The target was a RidA family protein.

Target sequence: MSSNTKYLRGPFDWARNLEYSQAVKTQGLVFVSGQYGAGSEGEVVSDDFREQTIATFENLKKVLQASGSDFSKVVQMKCYILDGADYPIFKEVRRSFMPEGVSPASVVMCVPAFAFKGMKIEVEAVAEV

Starting binder sequence: SNMTEDEIRYAIFMILRQFDMSPLNDEKIEKIKEKGKERGLDVDVELIEKGRNDDDNYYVLKIIAKTPNLSATFKVKVFLD

Folding the sequences together gives this model.
Amino acid sequence: MSSNTKYLRGPFDWARNLEYSQAVKTQGLVFVSGQYGAGSEGEVVSDDFREQTIATFENLKKVLQASGSDFSKVVQMKCYILDGADYPIFKEVRRSFMPEGVSPASVVMCVPAFAFKGMKIEVEAVAEV
Amino acid sequence: SNMTEDEIRYAIFMILRQFDMSPLNDEKIEKIKEKGKERGLDVDVELIEKGRNDDDNYYVLKIIAKTPNLSATFKVKVFLD
């Protein structure tokens, strides 16, 4: 079966010239690069975990939509946070974005560091298209 | 190696995110160590805790990552949700 691979650089203007894609579509799936609480210039939007998490999921929503997908089609979600004490807040915010009855394969890992100062969360996903 | 402690911590995150950490097994631990060697790190991984916090199952790894000049030790908690 031949691969029909598409590299998506959008939808964020600040990210269009990065050397990697925001998402890659192949074989009926989309692989979404790790999203974080990025503002309009790629800056971390807040030092508050809940606010960063909401921004992260809003950004993930935009990438899924630009890929022809949405949260109802997410089959895997890998979530990275700094502080395990924030796990209940993460679950609350995730619940508010995920459609009822959708339970992707999931893991939440407390990691030692992120790429950018001030990041408290990063989420990557795989979805059907 | 000239890696700082922060660089070691980030290298470990980049290694761990390559794996499905739900579940963990001995084969994955050995592959994590191999990925460490590729980056110039001597990595030890020990499962030190398995538990349930409220209704969320989790495990905790103790990771020791070394260069010739520096050692970083930290814990990684994984929620199996």
């Amino acid at each position: 079966m031949s691969s029909n691979t598409k590299y998506l650089r959008g939808p964020f203007d600040w990210a269009r010239n990065l050397e990697y894609s925001q998402a890659v579509k192949t074989q009926g799936l989309v692989f979404v690069s790790g999203q974080y609480g990025a503002g309009s210039e790629g800056e971390v939007v807040s030092d508050d975990f809940r606010e960063q998490t909401i921004a992260t999921f809003e950004n993930l929503k935009k990438v899924l939509q630009a890929s022809g997908s949405d949260f109802s089609k997410v089959v895997q979600m890998k979530c990275y946070i700094l502080d395990g004490a924030d796990y209940p807040i993460f679950k609350e915010v995730r619940r508010s974005f995920m459609p009822e009855g959708v339970s992707p394969a999931s893991v939440v890992m407390c990691v030692p560091a992120f790429a950018f100062k001030g990041m408290k969360i990063e989420v990557e996903a795989v979805a059907e298209v | 190696s000239n890696m700082t402690e922060d660089e070691i911590r980030y290298a470990i995150f980049m290694i761990l995110r390559q794996f499905d950490m739900s579940p963990l097994n001995d084969e994955k631990i050995e592959k994590i160590k191999e990925k460490g060697k590729e980056r110039g790190l001597d990595v030890d991984v020990e499962l030190i805790e398995k538990g349930r916090n409220d209704d969320d199952n989790y495990y905790v790894l103790k990771i020791i990552a070394k260069t010739p000049n520096l050692s970083a030790t930290f814990k990684v908690k994984v929620f199996l949700d």

All structures and binding effects described here were computed rather than measured, and experiments might show otherwise.

With R17D, the predicted affinity of the binder for the target fell. R17, on the binder's first helix, had formed salt bridges with the target's E122 and E124, rested against Y80 and made a backbone hydrogen bond with K78. The aspartate candidate could not be placed reliably, probably because it brought a short, negative side chain to two glutamates. The starting design was kept.

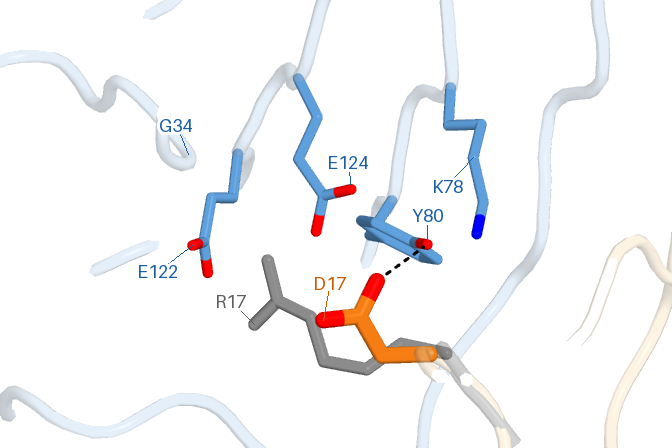
R17D beside target K78, Y80, E122 and E124, with the old side chain in gray, the new one in orange and target residues in blue. Only one of the repeated predictions is pictured each time, with dashes for its possible hydrogen bonds; the text follows the consensus of the predictions, so the two can differ.

Swapping in Y10R and R17A gave a far weaker predicted binder, with no dependable bound structure. Y10, also on the first helix, had lain against the target's A113, F114 and A115. Losing both this aromatic packing and the salt bridges was the likely cause, though the two effects could not be separated.

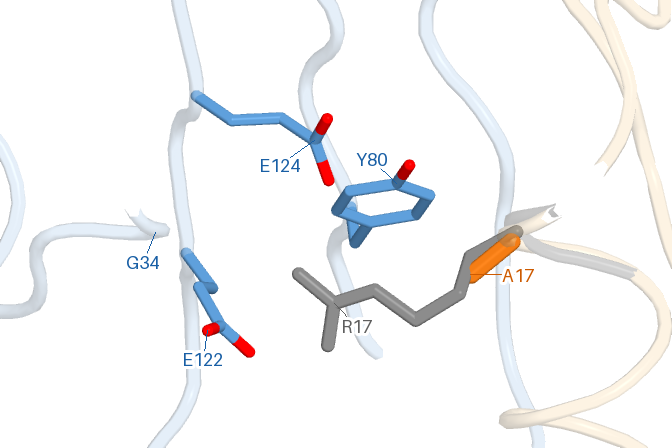
R17A with target G34, Y80, E122 and E124.

Under F79M, computed affinity held about steady, and the mutation was not adopted. F79, on the binder's third strand, had touched target G84, Y87, V108 and C110. Methionine kept all but G84, along with the backbone hydrogen bond to V108. Elsewhere, binder M21 replaced V76 against target M109, and binder D56 gained a hydrogen bond to target Y87. A flexible nonpolar chain could apparently stand in for the ring.

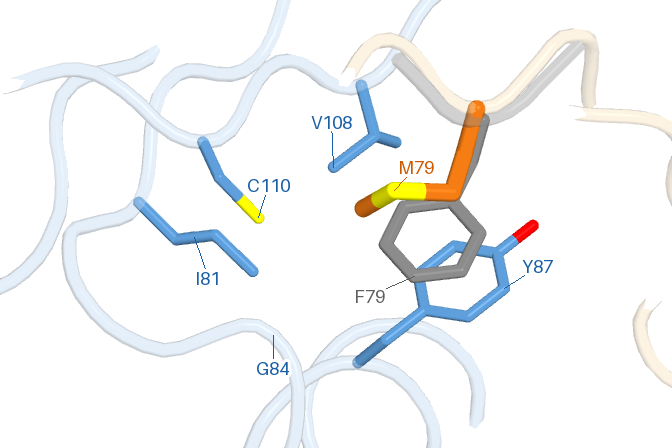
F79M among target G84, Y87, V108 and C110.

With R39Y and V76I, predicted affinity rose, and this candidate became the best design so far. Position 39, on the binder's second helix, had no lasting target contact before or after. On the third strand, isoleucine kept valine's contact with target M109 and also reached P112, although binder F79 lost touch with target C110. The extra carbon may have filled that nonpolar patch better, but neither mutation was tried alone.

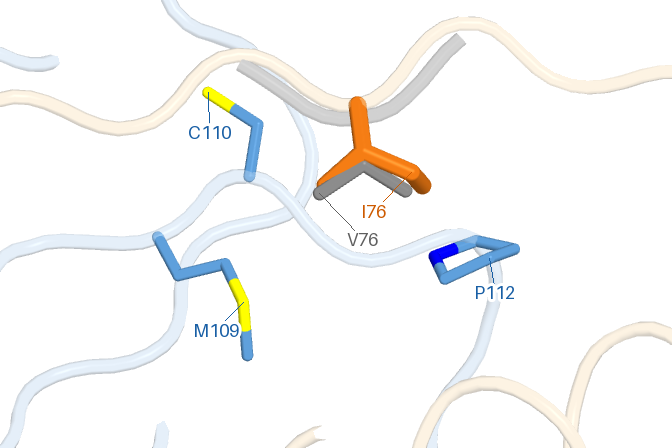
V76I next to target M109, C110 and P112.

Introducing R17K and K66R left the binder weaker in prediction than the best design so far. Lysine preserved the salt bridges and the contact with target Y80, but not the hydrogen bond to target K78. Binder position 66, on the second strand, stayed clear of the interface, while binder M21 gained contact with target M109.

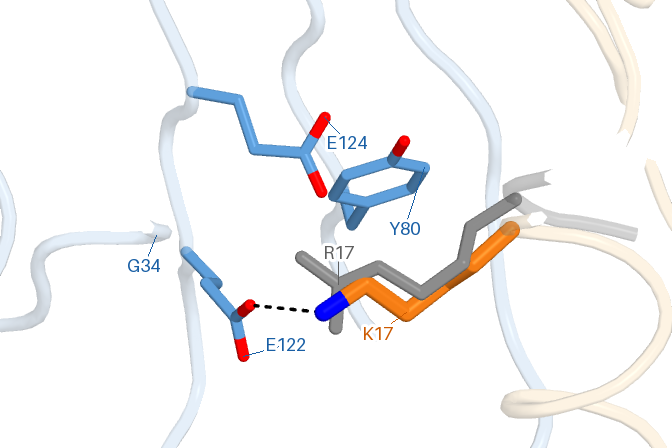
R17K near target Y80, E122 and E124.

Under R17K alone, modelled affinity went down, so K66R was not needed to explain a loss. Again the salt bridges survived and the bond to target K78 disappeared. Positive charge seemed to be only part of the requirement, since arginine's broad guanidinium group offers more reach and more hydrogen bond donors than lysine's amine.

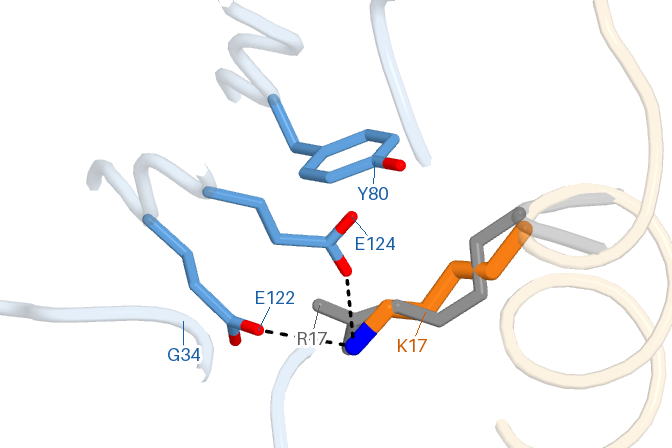
R17K with target G34, Y80, E122 and E124.

With F13Y and R17E, predicted affinity fell sharply, and no trustworthy complex emerged. F13, on the binder's first helix, had nestled among target Y80, V111 and F114. Tyrosine added a polar hydroxyl there, while glutamate reversed the charge facing the target's acidic pair. Given the result for R17D, repulsion was a plausible cause, and the tyrosine's share remained unknown.

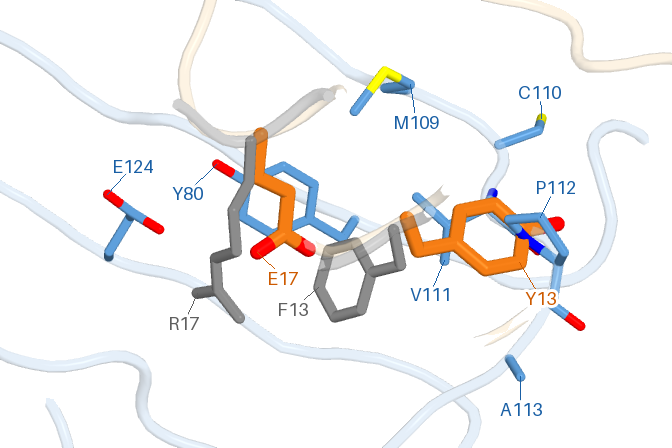
R17E and F13Y overlaid on the earlier design's pose, with target Y80, M109, V111 and E124.

Swapping in Y10I and I76K produced a much weaker computed binder whose position on the target was uncertain. Binder Y10 had covered target F114 and A115, and binder I76 had met target M109 and P112. Both removing an aromatic face and putting a charge against a nonpolar surface could have contributed.

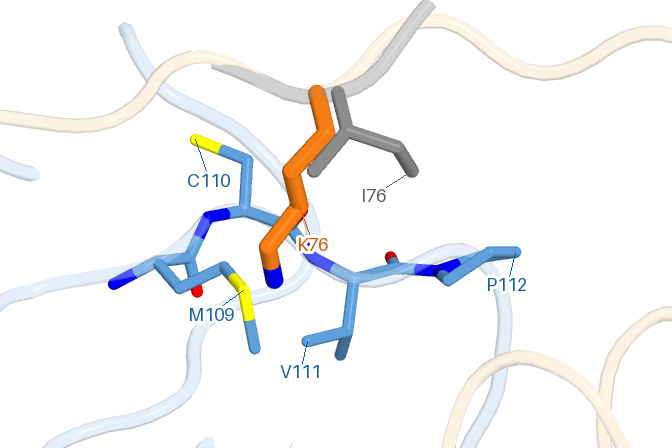
I76K overlaid on the earlier design's pose, beside target M109, C110, V111 and P112.

Under I12Y and F13L, expected affinity dropped steeply, and the binder found no reliable placement. I12, on its first helix, had leaned on target P112. Tyrosine may have been too bulky there, and leucine may have matched the target's aromatic Y80 and F114 less well than phenylalanine had.

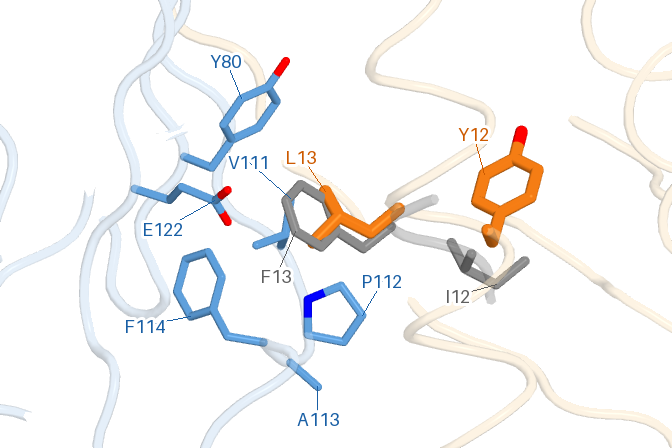
F13L and I12Y with target Y80, V111, P112 and F114.

With F74Y and V78N, both on the binder's third strand, predicted affinity fell. Tyrosine only grazed target P112, against which phenylalanine had packed. Asparagine still met target M109, but offered it a polar amide. Binder I76 and K77 lost their packing against target M109 and C110 respectively, which suggested a loosened strand, although binder M21 picked up contact with M109.

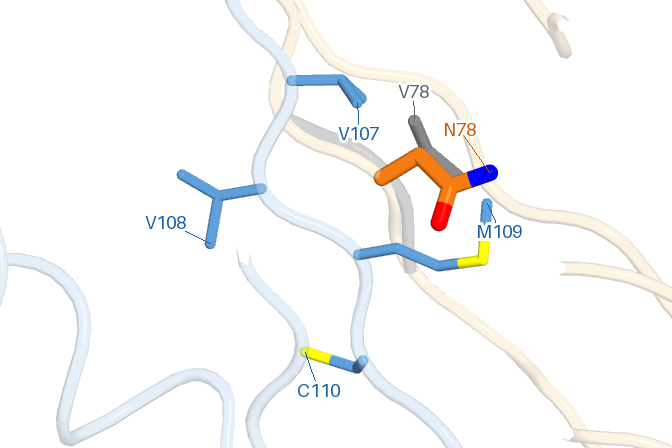
V78N alongside target V107, V108, M109 and C110.

Bringing in F19N and V78L made the binder far weaker in the model, with no credible bound arrangement. F19, in a binder loop, had only brushed target K78, whereas binder V78 had sat against target M109. Leucine is larger than valine and less inclined to form strands, and F19 may have supported the binder's own fold, but the contacts did not settle the cause.

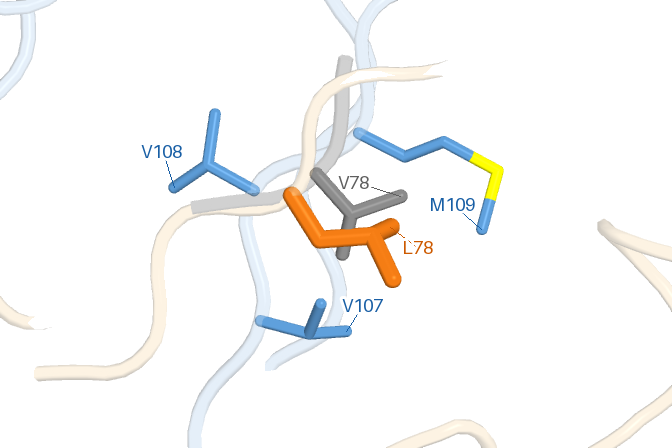
V78L facing target V107, V108 and M109.

Under R17K and D81T, computed affinity went down. This time lysine retained all of arginine's contacts. D81, at the binder's C terminus, had hydrogen bonded to target Y87 and S106 and formed a salt bridge with R94. Threonine hydrogen bonded to Y87 and R94 and touched S106 and V107, but gave up the charge pairing. Since R17K was unfavorable alone, any cost of D81T was unresolved.

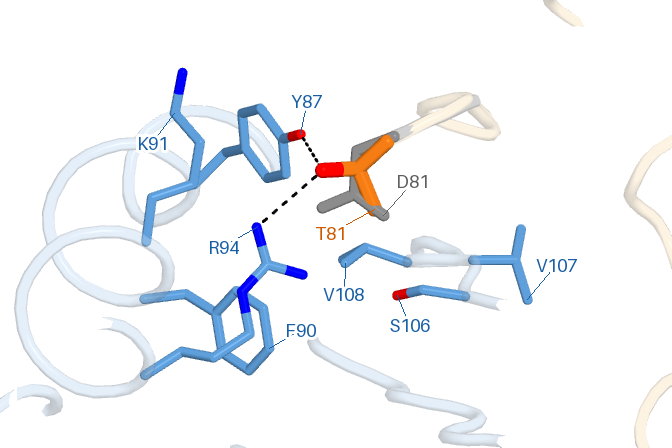
D81T among target Y87, R94, S106 and V107.

With I12V and F13M, predicted affinity fell a long way. The shorter valine no longer held contact with target P112, and methionine kept target V111 but lost Y80 and F114. The first helix thus appeared to depend on side chains that filled this surface closely.

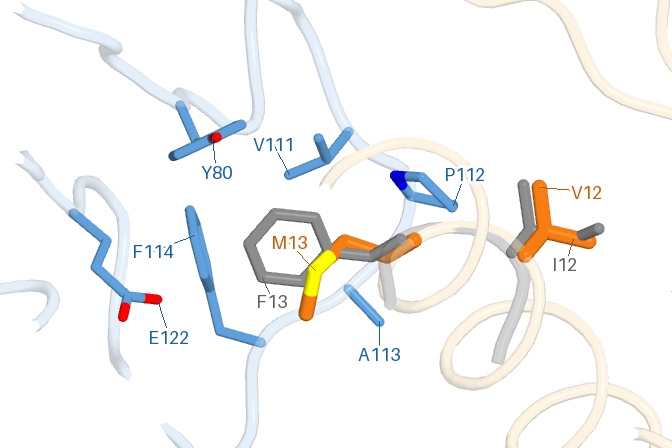
F13M and I12V near target Y80, V111, P112 and F114.

Swapping in G51K yielded a stronger predicted binder, which became the best design so far. Neither residue at this position on the binder's first strand made a persistent target contact, and binder D56 lost its packing with target Y87 and its salt bridge with K91. The contacts did not explain the gain, although replacing a flexible glycine may have steadied the strand.

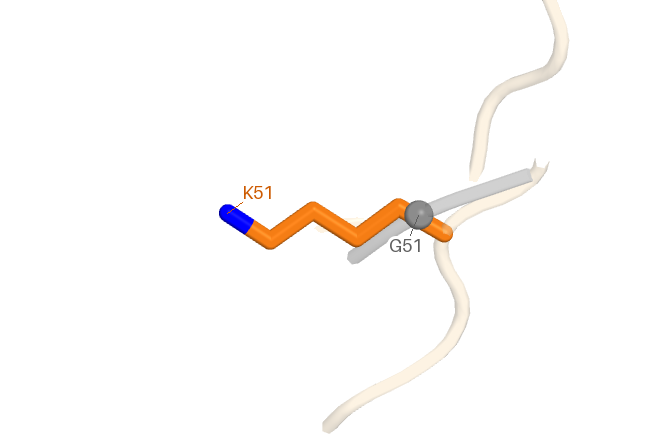
G51K, with no target residue close enough to be drawn.

Under F13W and K77W, modelled affinity went far down. At binder position 13, tryptophan kept target Y80 and V111 but lost F114, and binder R17 parted from Y80. On the third strand, W77 preserved lysine's backbone hydrogen bond and packing with target C110, while binder I76 gained target V111. The lost contacts pointed to an oversized ring at position 13, without clearing K77W.

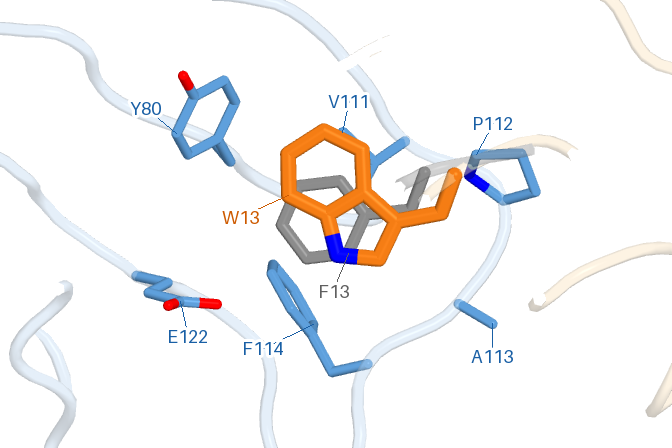
F13W beside target Y80, V111, F114 and E122.

With F74K and F79L, predicted affinity fell heavily, and the complex could not be modelled with confidence. These binder rings had lain toward opposite ends of the third strand, F74 against target P112 and F79 against target G84, Y87 and V108. Because methionine had been tolerated at 79, the charge at 74 was a reasonable suspect, though branched leucine might also have fitted poorly.

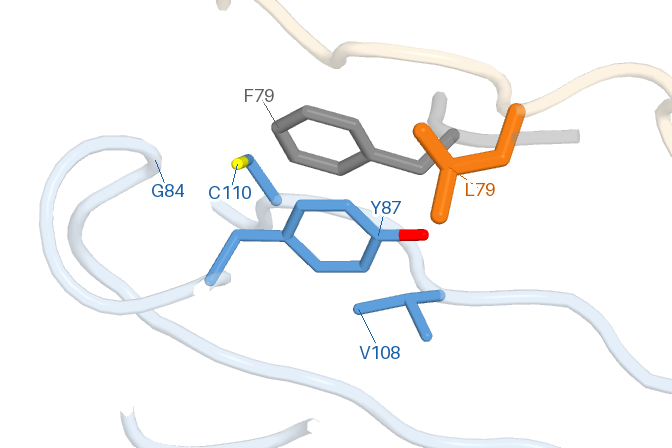
F79L overlaid on the earlier design's pose, with target G84, Y87, V108 and C110.

Once I29A and G36A were swapped in, the binder was predicted to be stronger, and both were carried forward. The two positions lay on its second helix and made no sustained target contact before or after, so the interface offered no explanation. Alanine favors helices much more than glycine does, and a steadier fold was one possibility.

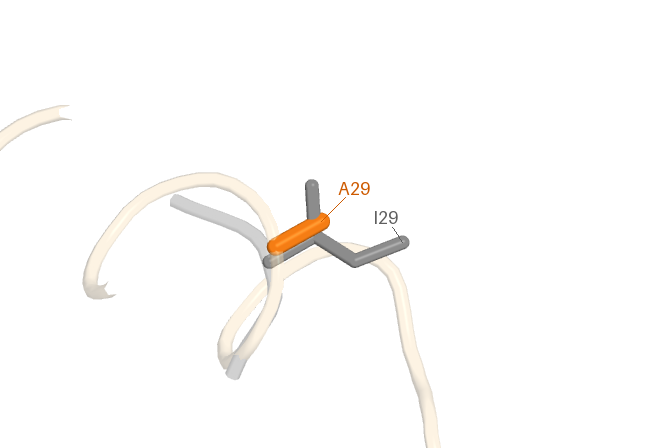
I29A, with no target residue near enough to show.

Under R17K and K50E, expected affinity went down greatly. Lysine at 17 kept the salt bridges but lost the bond to target K78, while binder M21 gained contacts with target Y80 and V107. Position 50, on the binder's first strand, remained off the interface. The loss exceeded that seen earlier with R17K alone, hinting at an indirect cost of K50E.

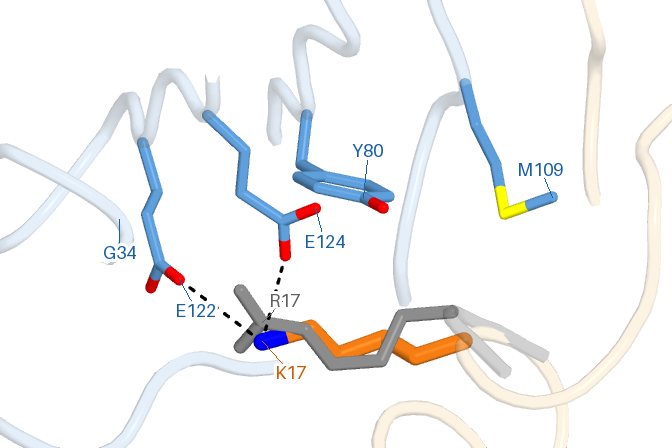
R17K with target Y80, M109, E122 and E124.

The best design overall carried I29A, G36A, R39Y, G51K and V76I. Its interface was modelled with confidence, and it was predicted to bind far better than the starting design.

Final binder sequence: SNMTEDEIRYAIFMILRQFDMSPLNDEKAEKIKEKAKEYGLDVDVELIEKKRNDDDNYYVLKIIAKTPNLSATFKIKVFLD

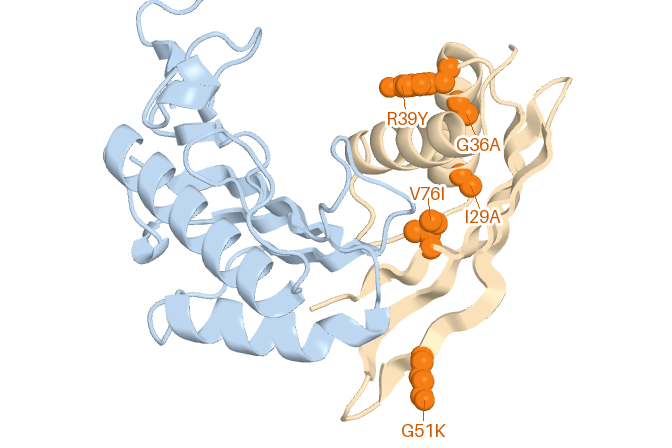
The whole final complex, with the target in pale blue, the binder in pale orange and side chains that differ from the start as orange spheres.

The predictions favored a binder that met this target with a helix and a strand. On the helix, they preferred arginine at 17, facing target E122 and E124, and phenylalanine at 13, among target Y80, V111 and F114. Binder Y10, I12 and L16 extended the nonpolar packing. On the strand, the backbones of binder K77 and F79 paired with target C110 and V108, while the nonpolar F74, I76 and V78 covered target M109 and P112. Binder position 79 accepted phenylalanine or methionine, and the acidic D81 complemented target R94.

The predictions disfavored replacing binder R17, even with lysine. They also went against resizing F13 or putting polar or charged groups at 74, 76 and 78, although that evidence came only from paired mutations. The favored candidates left the central contacts nearly intact and made most of their changes away from the target, including replacing glycines within a helix and a strand.